# Nanobody design against an IS110 family transposase

The target, an IS110 family transposase from an unclassified Mesorhizobium (possibly one domain of it): MAFLHQQPQLCLGLDIAKDTITASDGTTTRVIDNRRRAIRAFLKSYKHIDLVVCEPTGGHEGLLLEECLCADIACHRADTLKVKSFIRSYGTHGKSDAIDAAMLWTYGRERWDKLALWQAPDPDETRLRALVRRRQELIAMKVAEKNRARAPGGGSRLPSRL

The starting nanobody, numbered sequentially like the target: EVQLQASGGGLVQAGGSLRLSCAASRSSFPIINTGWYRQAPGKQRELVASIRNDGNTYYPDSVKGRFAISRDNAENTVYLQMNSLKPEDTAVYYCNTIDSNGKVFWGQGTQVTVSS

Predicted structure:
Amino acid sequence: MAFLHQQPQLCLGLDIAKDTITASDGTTTRVIDNRRRAIRAFLKSYKHIDLVVCEPTGGHEGLLLEECLCADIACHRADTLKVKSFIRSYGTHGKSDAIDAAMLWTYGRERWDKLALWQAPDPDETRLRALVRRRQELIAMKVAEKNRARAPGGGSRLPSRL
Amino acid sequence: EVQLQASGGGLVQAGGSLRLSCAASRSSFPIINTGWYRQAPGKQRELVASIRNDGNTYYPDSVKGRFAISRDNAENTVYLQMNSLKPEDTAVYYCNTIDSNGKVFWGQGTQVTVSS
């Protein structure tokens, strides 16, 4: 597992939701769309970023992780239970995306040397997994087309390729 | 707007000690979750100690065993006791606090200079 060997100069705490990301740099809090272009522009708005800490929910962190990888930004994907325990130690009473982002920033500041850096899967394994998923999606689409031909109603929209 | 102030810095010989204080501009603003940071010339701020609402503390390895953070709720003040100071500890020291709504407040720094 890879870890930072020096305290990060700039750490960001990012609370990830389906449609938005709430980010703290320890001074300001920003809300951005959870879309590739918005994430890319956000990351570029800083001269350099040493560590991103995110708390994923339901796989919605994928675009952020990809953009961090492309920008060579170290990222930690935090475990929800460990973050909850950490937040509890601060005695915060409100529940909001801004609180969660500030706590993730603090988590990175206090735990950076114990936070495993996210690593992209092996490229060959990634390609194989994508091909297997694509095959299963095509099979499901074929089955769905057969079912629509027999029953009244509409079809379903298939996800576009990433 | 509430402002924090770090104080207690100064010039000290290597091996010496200093005690820094962090207080708010208004005594009614509680200073509970506190982090002490330092910034040497040409470097960015680094965390050197923190204390949380539940009393748990954190220190990086570079200062562990030499620095001690403590909170006096009656005085609404957080202290950083710095012992066995080294020239490498020379920096401007800052404190911050995080309120119950997760908002981060920073303060003005105090200069610590450790002579060899």

All structures and binding outcomes here are computed predictions, and none is measured.

## I to V at position 32

Q: What does I to V at position 32, in CDR1, do?

A: Predicted stability is essentially unchanged, so the starting design stays. Neither side chain holds a steady contact with the target, although binder R52 gains a salt bridge to target E110.

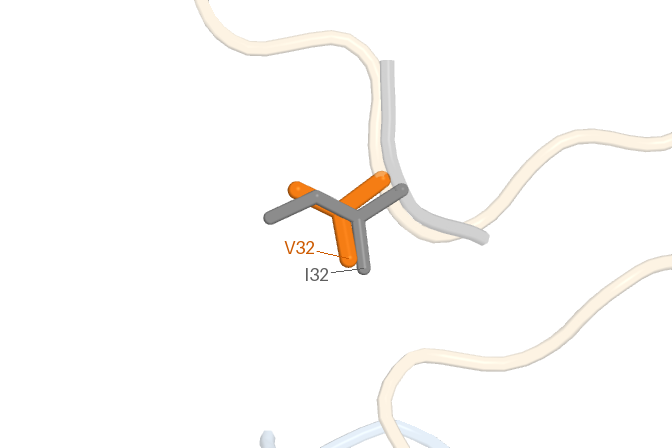
I to V at position 32 (old side chain gray, new orange), with no target residue, blue in later close-ups, near enough to draw. Only one of the repeated predictions is pictured each time, with dashes for its possible hydrogen bonds; some don't hold up in repeat predictions, and the text doesn't count them.

## V to F at position 104

Q: And V to F at position 104, in CDR3?

A: This is predicted to stabilize the complex greatly and becomes the best design so far. Valine touches only target W105, while phenylalanine also reaches G26, T27 and A102, probably filling space that valine leaves empty. Binder I32 now meets target M103, though some contacts elsewhere are lost.

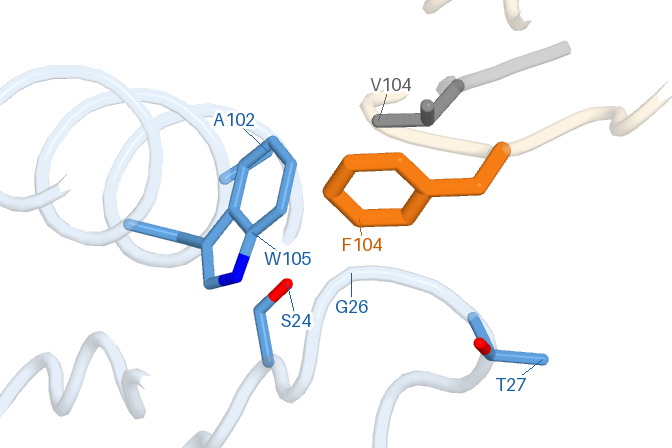
V to F at position 104, with target G26, T27, A102 and W105.

## S to G at position 50, R to S at 52, N to F at 53

Q: How do these CDR2 mutations fare together?

A: They are predicted to destabilize the complex severely and are dropped. Previously, binder S50 hydrogen-bonded to target E110, R52 formed a salt bridge with it, and N53 hydrogen-bonded to the target's Y90 backbone. The candidate has no reliable placement, so its contacts cannot be read.

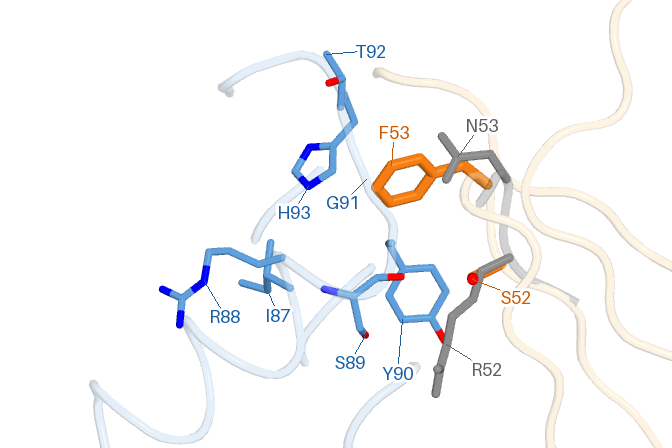
The mutations at 52 and 53, overlaid on the earlier pose, near target S89, Y90 and G91.

## S to Y at position 50, R to L at 52, N to V at 101

Q: What happens when these CDR2 and CDR3 mutations are combined?

A: Strong destabilization is predicted, with no dependable pose, and the candidate is discarded. Binder N101 only grazed the target. Losing S50 and R52, partners of target E110, is a plausible cause, but no mutation is isolated.

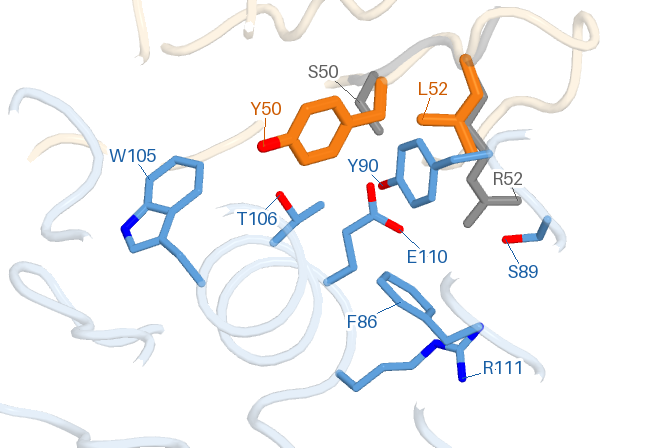
The mutations at 50 and 52, overlaid on the earlier pose, near target Y90, E110 and R111.

## Y to L at position 58, D to F at 99, N to V at 101

Q: What about this set, also spanning CDR2 and CDR3?

A: It is predicted to destabilize the complex sharply and is not kept. Binder Y58 lay against target E110 and hydrogen-bonded to its backbone, while binder D99 and N101 made only glancing contact. With the new pose uncertain, the cause stays open.

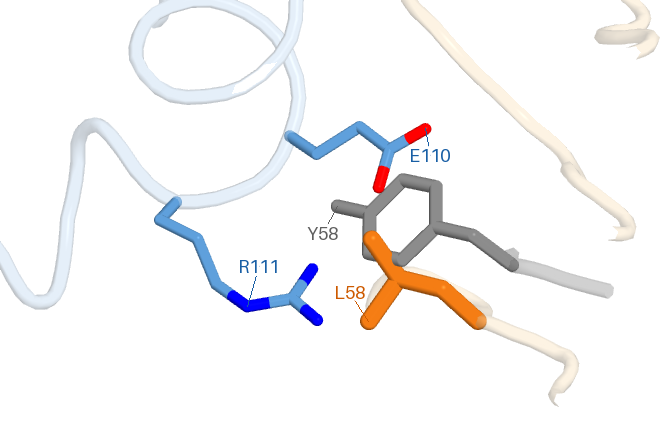
Y to L at position 58, with target E110 and R111.

## I to V at position 32, alongside F104

Q: What does this mutation do now that the binder carries F104?

A: Here it is predicted to destabilize the complex, so isoleucine stays. Binder I32 now rests against target I99 and M103, contacts that the shorter valine loses. Binder F104 also loses target T27. A mutation's effect can evidently depend on its background.

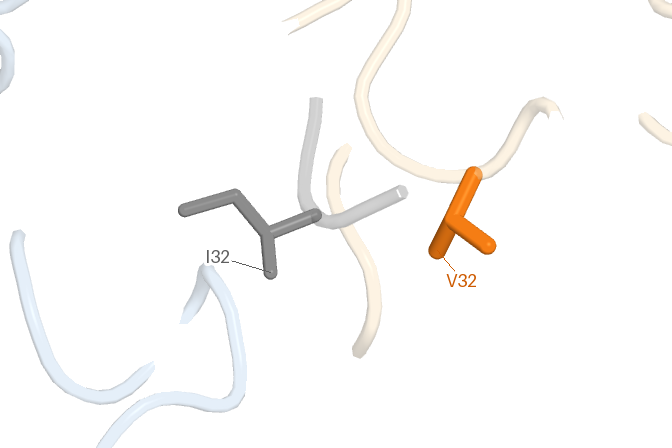
I to V at position 32, with the old binder overlaid on the new pose and no target residue near enough to draw.

## D to S at position 54

Q: How does the complex respond to D to S at position 54, in CDR2?

A: Serine is predicted to destabilize it, and aspartate is retained. Both merely brush target S89, so the contacts do not explain the result.

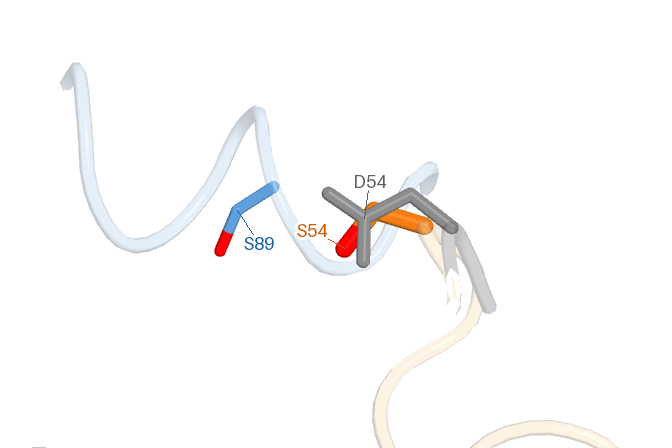
D to S at position 54 beside target S89, with the old binder overlaid on the new pose.

## N to Y at position 33

Q: What follows from N to Y at position 33, in CDR1?

A: A large predicted stabilization makes this the best design so far. Asparagine touches only target Y90, whereas tyrosine also reaches W105 and T106, and binder I98 gains contact with target A102. The broad ring probably suits this partly aromatic surface.

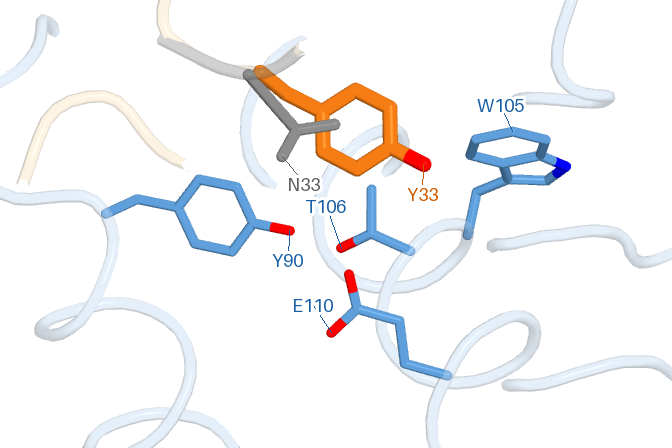
N to Y at position 33, with target Y90, W105, T106 and E110.

## N to I at position 53

Q: Does N to I at position 53, in CDR2, change anything?

A: Predicted stability holds about level, and the mutation is not adopted. A hydrogen bond to the target's Y90 backbone gives way to packing against Y90, and binder D54 settles against target S89. The exchange appears roughly even.

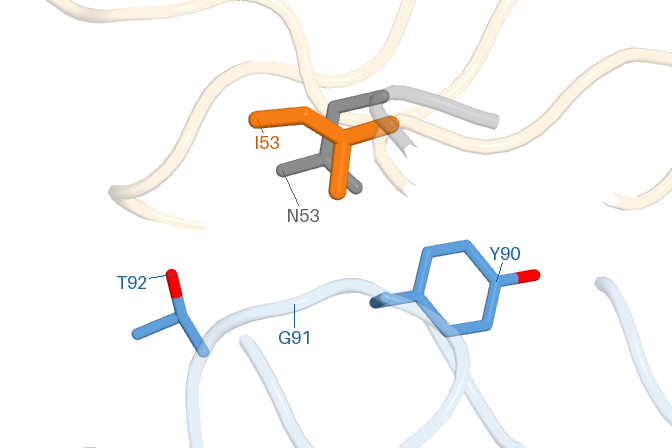
N to I at position 53, with target Y90, G91 and T92.

## S to G at position 50

Q: What does S to G at position 50 do alone?

A: It is predicted to destabilize the complex heavily, so serine stays. Glycine cannot make serine's hydrogen bond to target E110, and binder I98 loses target A102. Binder Y33 picks up a hydrogen bond to E110, apparently too little to compensate.

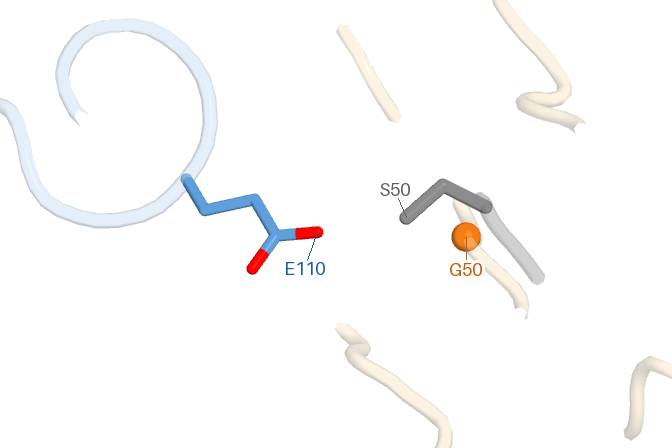
S to G at position 50, with target E110.

## I to V at position 32, N to I at 53, Y to F at 58

Q: How do these CDR1 and CDR2 mutations combine?

A: Together they are predicted to stabilize the complex, giving a new best design so far. Binder V32 trades target I99 and M103 for Y90, and I53 also leans on Y90, replacing a backbone hydrogen bond. Binder F58 still lies against target E110, without tyrosine's hydrogen bond.

Nonpolar packing around target Y90 may explain the gain. No single mutation earns the credit, and neither V32 nor I53 helped alone in earlier backgrounds.

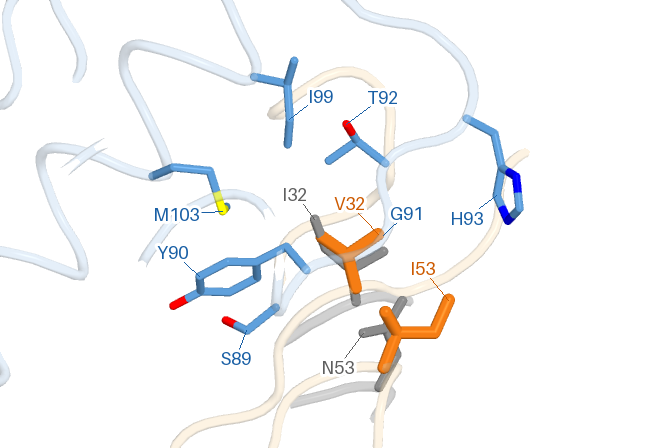
The mutations at 32 and 53, with target Y90, I99 and M103.

## Y to R at position 33

Q: And Y to R at position 33?

A: Arginine is predicted to destabilize the complex and is rejected. It keeps contact with target Y90 and T106 and adds a salt bridge to E110, but binder D54 loses target S89 and binder I98 loses target A102. A ring seems to fit here better than a flexible, charged chain.

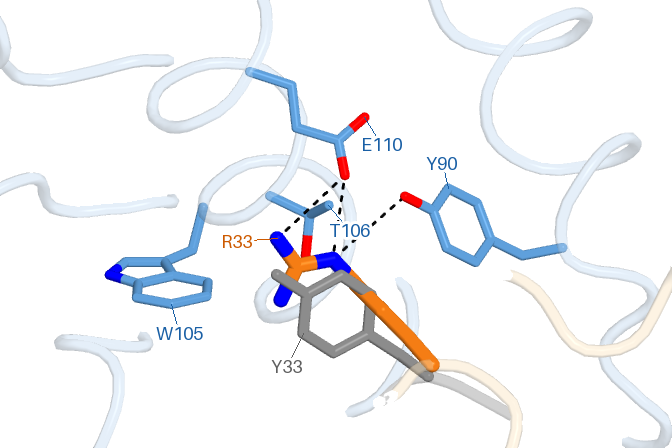
Y to R at position 33, with target Y90, T106 and E110.

## G to R at position 102

Q: What comes of G to R at position 102, in CDR3?

A: The prediction is a strongly destabilized complex, so glycine remains. Glycine only skims the target, whereas arginine presses against target A102 and M103 and forms a salt bridge with target D100. Binder I98 loses target A102, suggesting that the added bulk disturbs the loop's fit.

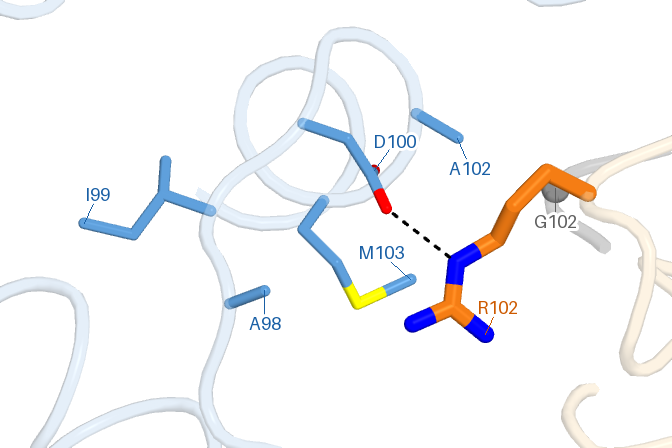
G to R at position 102, with target D100, A102 and M103.

## D to E at position 54, F to L at 58, N to R at 101

Q: What is the joint effect of these CDR2 and CDR3 mutations?

A: They are predicted to destabilize the complex and are set aside. Binder E54 and L58 keep the contacts with target S89 and E110, respectively, and R101 stays peripheral. Binder L47 loses target R109 while F104 gains target S24, shifts that identify no clear cause.

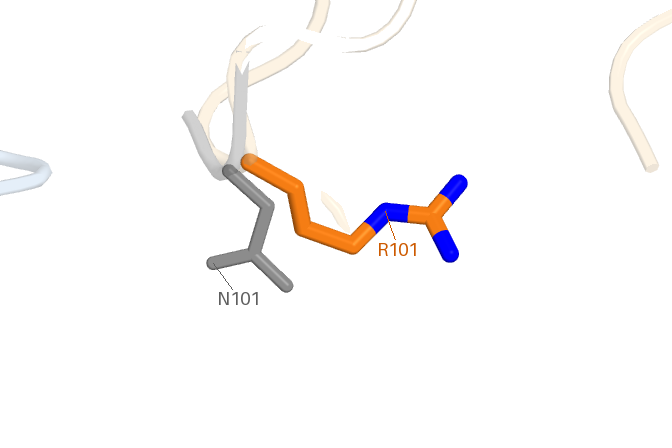
N to R at position 101, with no target residue near enough to draw.

## F to Y at position 58

Q: What does restoring tyrosine at position 58 do?

A: The complex is predicted to be about as stable as before, and phenylalanine stays. Both rings lie against target E110. Tyrosine's hydrogen bond to the E110 backbone returns but appears to add little.

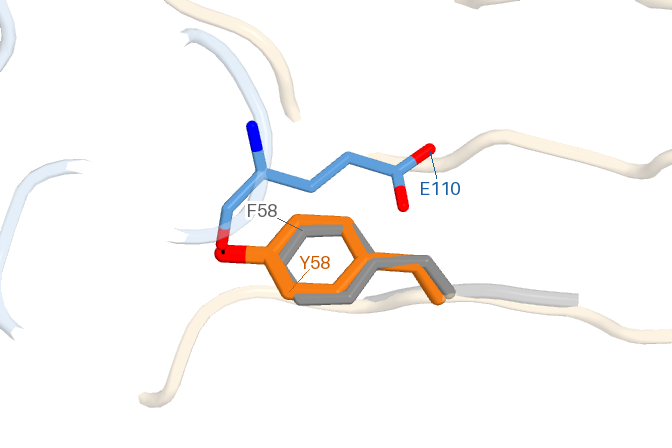
F to Y at position 58, with target E110.

## What the target wants from a binder

The best design overall carries V32, Y33, I53, F58 and F104, and is predicted to form a far more stable complex than the starting nanobody: EVQLQASGGGLVQAGGSLRLSCAASRSSFPIVYTGWYRQAPGKQRELVASIRIDGNTFYPDSVKGRFAISRDNAENTVYLQMNSLKPEDTAVYYCNTIDSNGKFFWGQGTQVTVSS

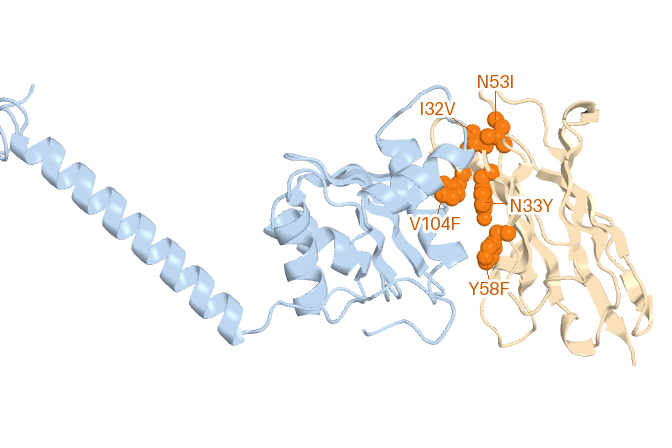
The final complex, with the target pale blue, the binder pale orange and mutated side chains as orange spheres.

The predictions favor aromatic side chains at binder position 104, against target G26, T27, A102 and W105, and at 33, against target Y90 and T106. Nonpolar V32 and I53 beside target Y90 are favored as part of a combination with F58.

At target E110, they favor keeping binder S50 for its hydrogen bond, with either F or Y at 58. Binder R52 supplies a salt bridge there, though it is never mutated alone. Binder I98 adds nonpolar contact with target A102, M103 and W105, while framework L47 and W106 hydrogen-bond to the target backbone.

The predictions disfavor glycine at binder position 50, serine at 54, and arginine at 33 or 102, where a new salt bridge comes with lost packing elsewhere.